Designing a nanobody against a Demequina death-on-curing toxin

A tryptophan one residue from the end of the chain is the landmark of this site, offering a broad ring beside a stretch rich in serines. The target is a death-on-curing family toxin from a type II toxin-antitoxin system of Demequina.

Target sequence: MDSYAGASRSVSVRLAPQHALRANEYLLGRSALLINQHGLESALERPFATFEGVPLHPTLISQAAALLEALCQNHPFDDGNKRTAWMLTLAFLRLNGSPLDAIDNDQAAEFVEGVVEHRYTPDEIAAWLSERSSPTQWR

Starting nanobody: QVQLVESGGGLVQAGDSLRLSCAASGRTSDIKYMGWFRQAPGKERERVASIRTRDGKTDYADSVKGRFTISRDNAKRTLYLQMNTLKPEDTAVYYCAALTLYDETYWGQGTQVTVSS

Every structure and binding outcome here is computed, with nothing measured in the laboratory. Numbering runs sequentially along each chain, without an antibody scheme.

At the start, the binder surrounds target W138 with Y33, S50, A97, L99 and T105 from its CDR loops and F37 and W107 from its framework. Binder K32 hydrogen-bonds to target S130 and S133, and binder R52 forms a salt bridge with target D101. Each trial modifies the current lead, initially this design, and its substitutions carry forward only if it comes out ahead.

Trial 1 makes L99Y and D103N in CDR3. Binder L99 rests against target S134, P135 and W138, while D103 grazes target I61. The prediction is about level, so the starting design stays. In a shifted pose, Y99 keeps target P135 and W138 and N103 meets target L60. Binder R47 gains contacts as R52 loses its salt bridge, so gains and losses may cancel.

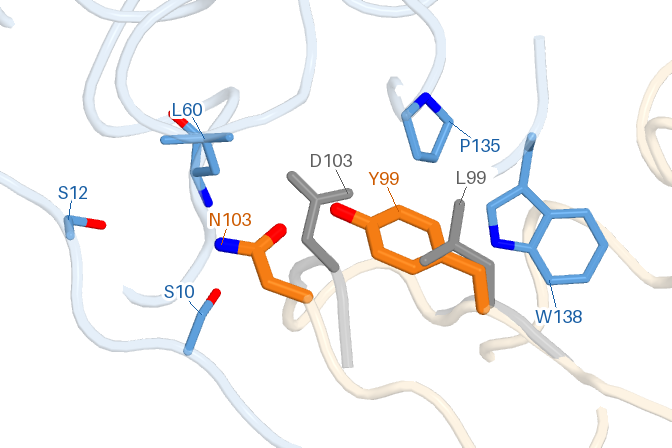
L99Y and D103N near target L60, P135 and W138, with old side chains gray, new ones orange and target residues blue. Each close-up shows one of several predicted models, with close polar atoms joined by dashes; only those that persist from model to model count as bonds in the text.

Trial 2 pairs L99N, at the same leucine, with E104D, at a CDR3 position lacking steady target contact. It comes out behind in the prediction, and no reliable pose emerges. A polar amide plausibly makes a poor partner for the target's proline and tryptophan rings, though the two substitutions cannot be separated.

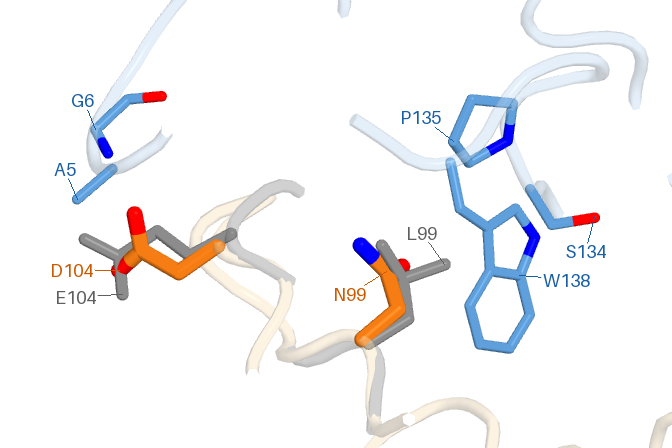
L99N and E104D overlaid on the earlier pose, with target A5, G6, P135 and W138.

Trial 3 combines Y33N in CDR1 with R52F in CDR2. Both original residues bond to target D101, and the tyrosine also lies against target S133, S134 and W138. The pair is predicted to impair binding severely. The model finds no convincing placement, perhaps because both polar links to that aspartate disappear together.

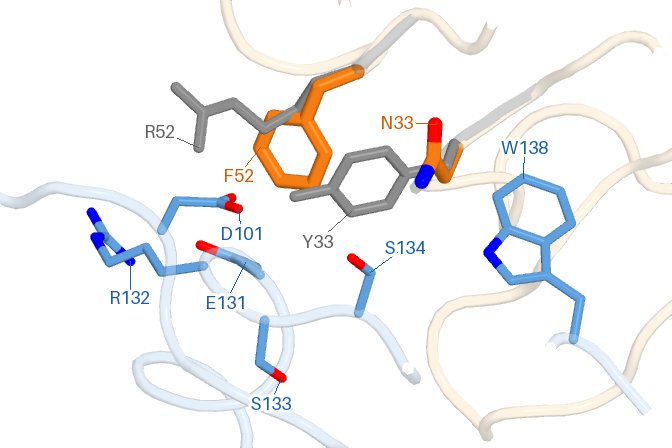
Y33N and R52F overlaid on the earlier pose, with target D101, S133, S134 and W138.

Trial 4 changes that tyrosine alone, with Y33M. It comes out ahead in the prediction and becomes the current lead. M33 keeps contact with target W138 without the hydrogen bond to D101, and binder R54 gains a bond to the backbone of target E131. The hydroxyl appears dispensable, and a flexible, nonpolar side chain may fit more easily beside the tryptophan.

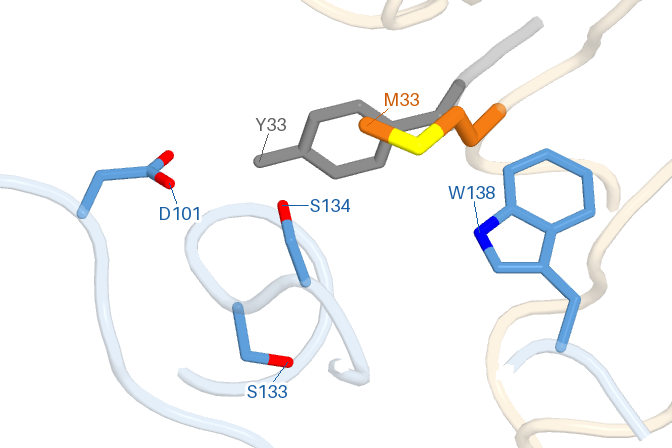
Y33M with target D101, S133, S134 and W138.

Trial 5 introduces I31T in CDR1 and D55T in CDR2, where neither residue steadily touches the target. Together they are predicted to improve binding, and both are kept. The threonines make no steady contact either, but binder R52 now bonds to the backbone of target E131 and S133, and binder R54 trades its backbone bond for a salt bridge with E131. The effect looks indirect, possibly through loop shape, and cannot be assigned to either substitution.

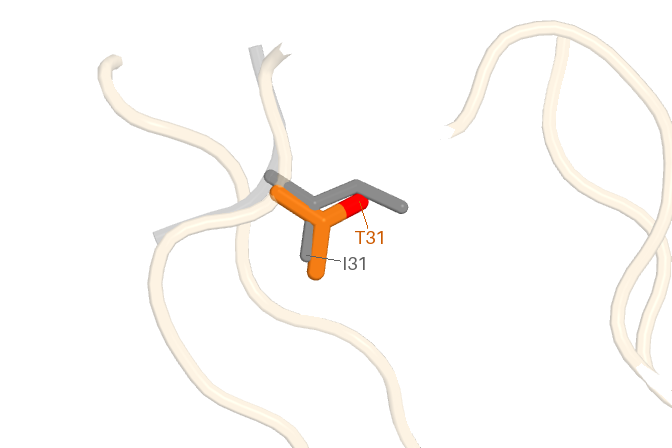
I31T, with no target residue close enough to draw.

Trial 6 makes S29F and M34L in CDR1. S29 has no lasting contact, and M34 only brushes target W138. Predicted binding is essentially unchanged, and the current lead stands. The new side chains remain just as peripheral, which may explain the tie, while contacts elsewhere are exchanged around the target's last few residues.

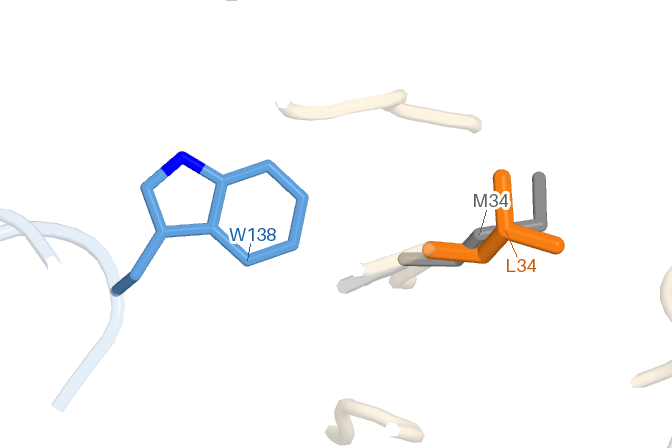
M34L beside target W138.

In trial 7, T105D replaces a CDR3 threonine that leans on target W138. The variant comes out behind in the prediction. D105 lies against target R139 instead, and binder R45 bonds to that arginine's backbone. These additions apparently do not repay the lost packing on the tryptophan, whose ring is a poor match for a carboxylate.

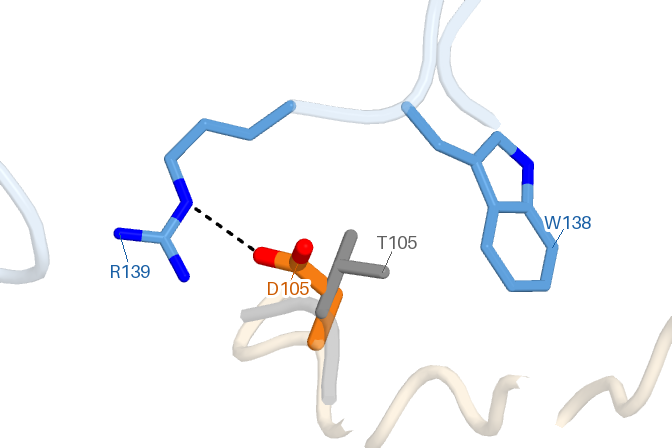
T105D with target W138 and R139.

Trial 8 is R54S in CDR2. The arginine forms a salt bridge with target E131 but also sits near the positive charge of target R132. The substitution is predicted to improve binding and joins the current lead. S54 hydrogen-bonds to E131, binder S50 settles against target W138, and binder R52 gains a bond to target S134. Serine probably helps by keeping a polar link while removing the repulsion.

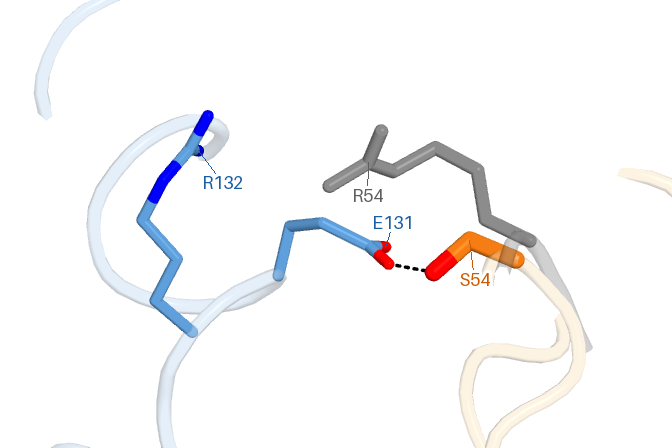
R54S with target E131 and R132.

Trial 9 applies S54P to that hydrogen-bonding serine, along with E104K at a CDR3 position without a steady partner. The design falls behind in the prediction. P54 loses hold of target E131, K104 merely skims target G6, and binder W107 leaves target W138. Proline cannot donate a hydrogen bond and restricts the backbone, which could account for the loss, although the charge reversal may contribute.

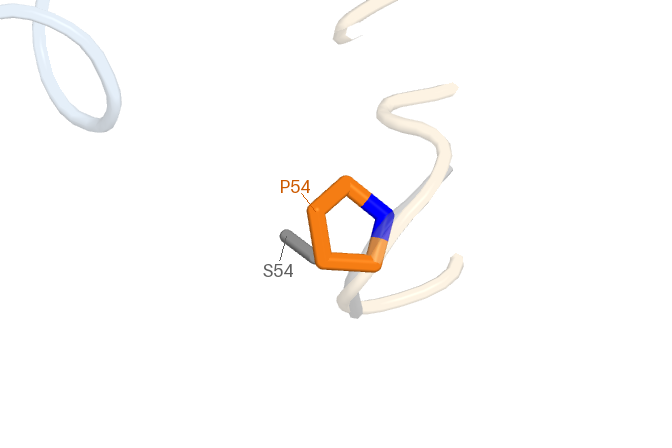
S54P, with no target residue near enough to show.

Trial 10 makes R52W. By now this CDR2 arginine pairs with target D101 and hydrogen-bonds to target S134 and the backbone of E131 and S133. The variant comes out far behind in the prediction, with no dependable pose. A rigid, neutral ring presumably cannot stand in for a charged group that donates several hydrogen bonds.

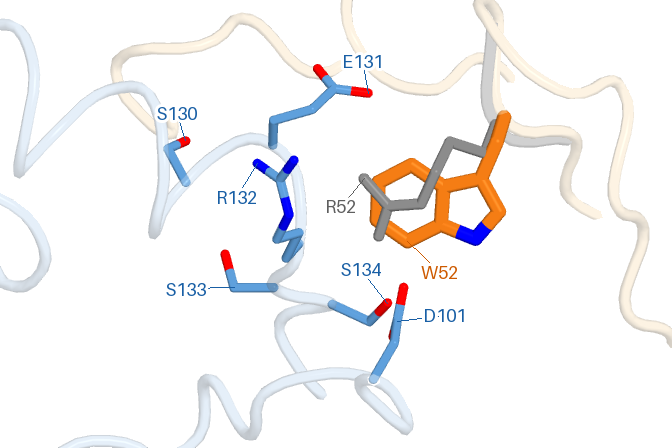
R52W overlaid on the earlier pose, with target D101, E131, S133 and S134.

Trial 11 tries R52N at the same arginine, together with D103T in CDR3, where the aspartate lightly touches target I61, S98 and P135. The combination is predicted to impair binding greatly. The pose moves and T103 meets target I61, but N52 has no steady contact, and binder K32 and S54 lose hydrogen bonds. Asparagine is uncharged and probably too short to maintain the arginine's network.

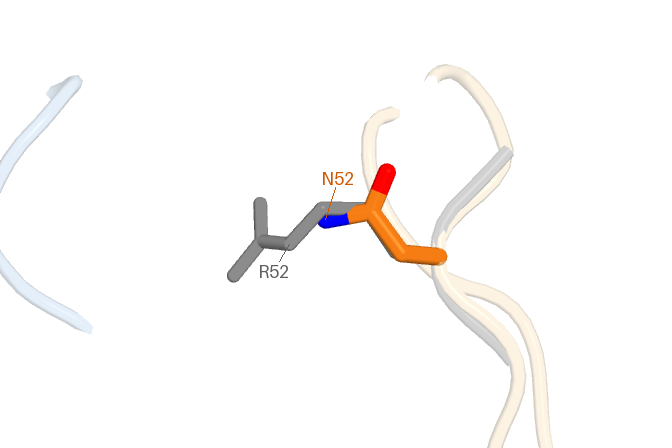
R52N, with no target residue within drawing distance.

Trial 12 makes Y102G and D103N in CDR3. Y102 has no stable contact, and D103 still only brushes target I61, S98 and P135. The pair comes out ahead in the prediction and is carried forward. N103 fits against target I61 and P135 and hydrogen-bonds to target S98 and S133, while G102 grazes target T59, L60 and I61. The binder shifts, bringing its F37 onto target Q137 and its R47 onto target W138, and giving up the R52 salt bridge. Glycine may let the loop seat the asparagine, which made different contacts in trial 1, but neither substitution is tested alone.

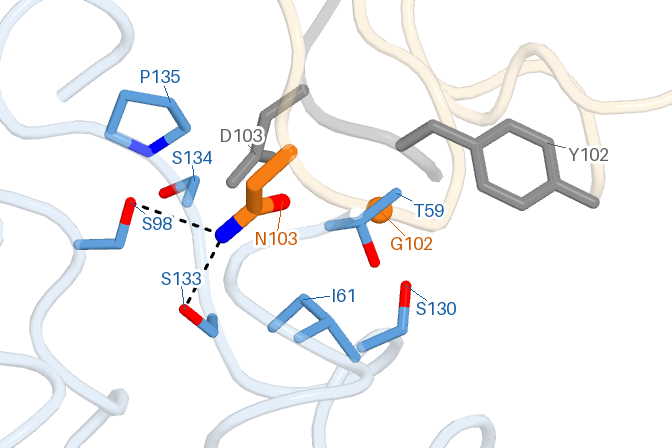
Y102G and D103N with target T59, I61, S98, S133 and P135.

Trial 13 combines L101S and N103I in CDR3. Binder L101 bonds through its backbone to target S130, and N103 holds the contacts just described. Predicted binding is much impaired. S101 preserves the backbone bond, and I103 packs against target I61, S130, S133 and P135, but the asparagine's hydrogen bonds vanish, as does one from binder K32 to target S130. This serine-lined patch seems to need a polar partner, though losing the leucine may also matter.

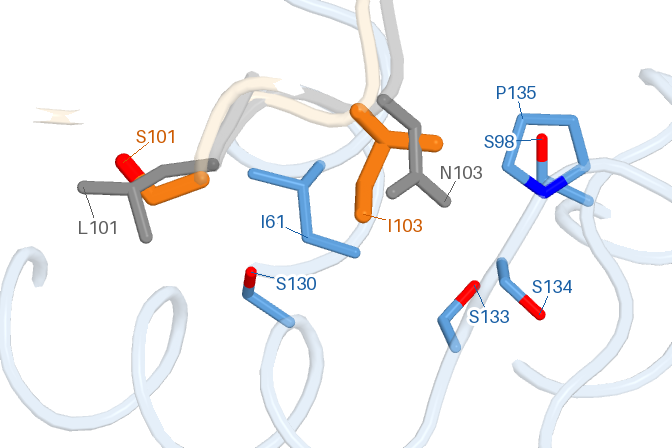
L101S and N103I with target I61, S98, S130, S133 and P135.

Trial 14 is G35V, at a CDR1 glycine in faint contact with target W138. It lands far behind in the prediction. V35 and binder W107 both gain packing on the tryptophan, but binder S50 loses it, while binder F37 and N103 part from target Q137 and P135, respectively. The glycine likely leaves room that the ring needs to sit well.

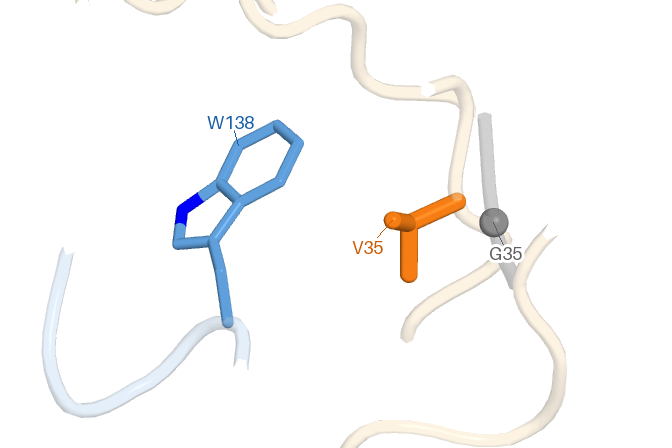
G35V beside target W138.

Trial 15 brings M33I to CDR1 and L99V to CDR3. Both old residues touch target W138, and the leucine also touches target P135. The substitutions are predicted to impair binding. Their replacements keep the same partners, although binder W107 loses target Q137. Side chains that branch next to the backbone may adapt less well here, but the contacts say little about why.

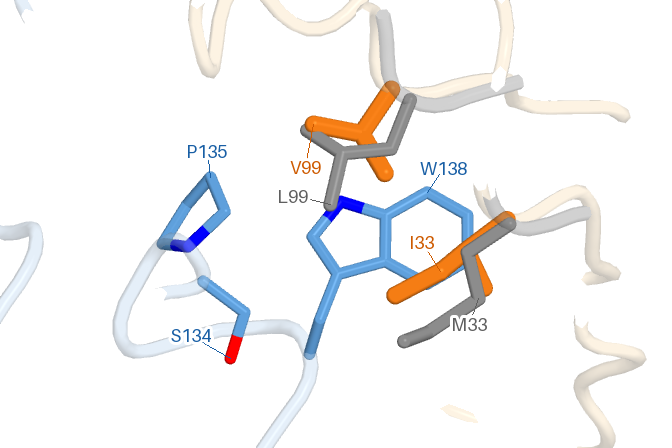
M33I and L99V with target S134, P135 and W138.

Trial 16 makes L99I alone, moving one branch of the side chain that lies on target P135 and W138. It comes out far behind in the prediction. I99 still touches both, and binder W107 again leaves target Q137. Exact shape appears to matter, yet the contacts do not explain why this loss exceeds the previous one.

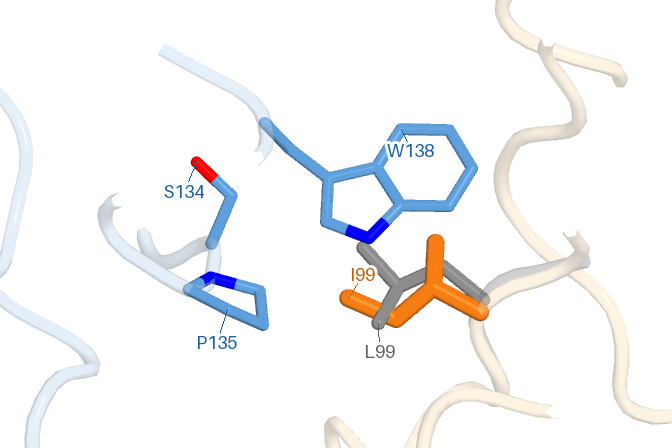
L99I with target S134, P135 and W138.

In trial 17, L99R replaces the same leucine against those two rings. It is predicted to impair binding sharply, and the complex has no trustworthy pose. The likely cost is burying a long, charged side chain against a largely nonpolar surface.

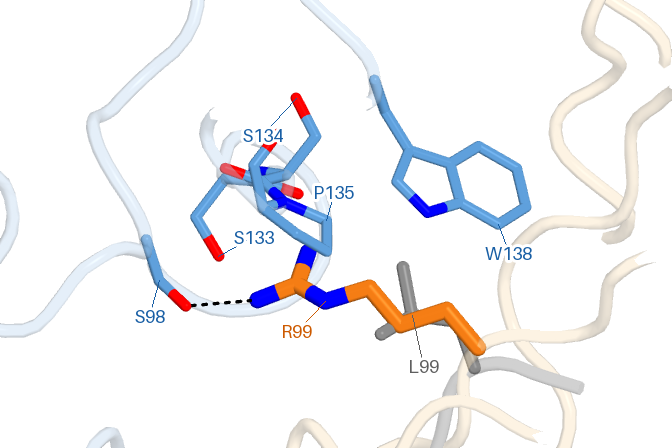
L99R overlaid on the earlier pose, with target S98, S133, S134, P135 and W138.

Trial 18 makes L99F, again at the leucine facing target P135 and W138. The prediction puts it far behind the current lead. F99 retains both partners, but the pose shifts: binder L101 loses its bond to target S130, and binder N103 loses target I61 and its bond to S133. The ring may displace CDR3. Tyrosine was tolerated in trial 1, alongside D103N, so the cost of an aromatic probably depends on the surrounding loop and pose.

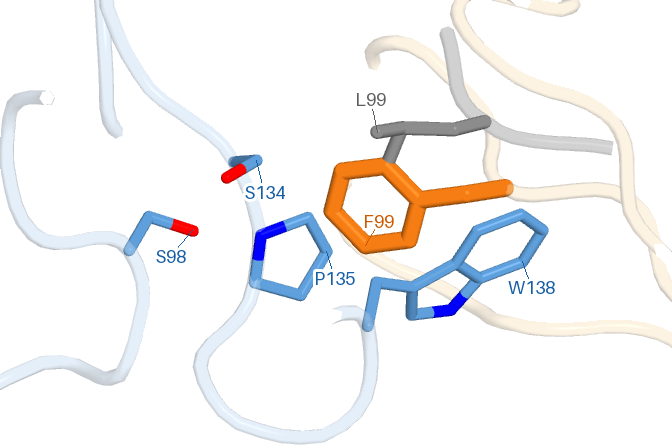
L99F with target S98, S134, P135 and W138.

The best design overall is the one from trial 12, carrying I31T, Y33M, R54S, D55T, Y102G and D103N. It comes out far ahead of the start in the prediction, with a confidently modelled interface.

Final nanobody: QVQLVESGGGLVQAGDSLRLSCAASGRTSDTKMMGWFRQAPGKERERVASIRTSTGKTDYADSVKGRFTISRDNAKRTLYLQMNTLKPEDTAVYYCAALTLGNETYWGQGTQVTVSS

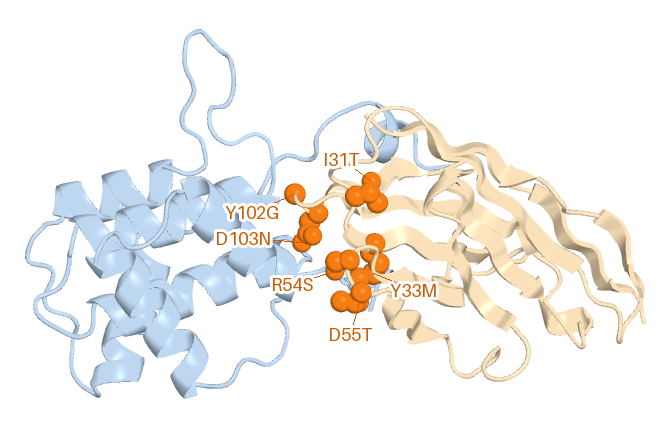
The whole final complex, with the target pale blue, the binder pale orange and side chains that differ from the start as orange spheres.

The predictions favor a binder that encloses target W138 without crowding it. Binder M33, F37, R47, S50, A97, L99 and T105 form that enclosure, with F37 and W107 against target Q137. Within the binder, they favor flexible methionine at 33, glycine at 35, threonine over aspartate at 105, and leucine at 99, where even its isomer fares much worse.

Beside the enclosure, the target's serines call for hydrogen bonds: from binder K32 to S130 and S133, from the backbone of binder L101 to S130, and from binder N103, accompanied by G102, to S98 and S133. Serine is preferred to arginine at binder position 54, near target R132. Every variant replacing binder R52 falls far behind, although all precede the final pose, in which it is no longer a principal contact. The changes to avoid, by these predictions, are added bulk at 35, charge at 99 or 105, branching next to the backbone at 99, and combinations that trade the hydrogen bonds of N103 for nonpolar packing alone.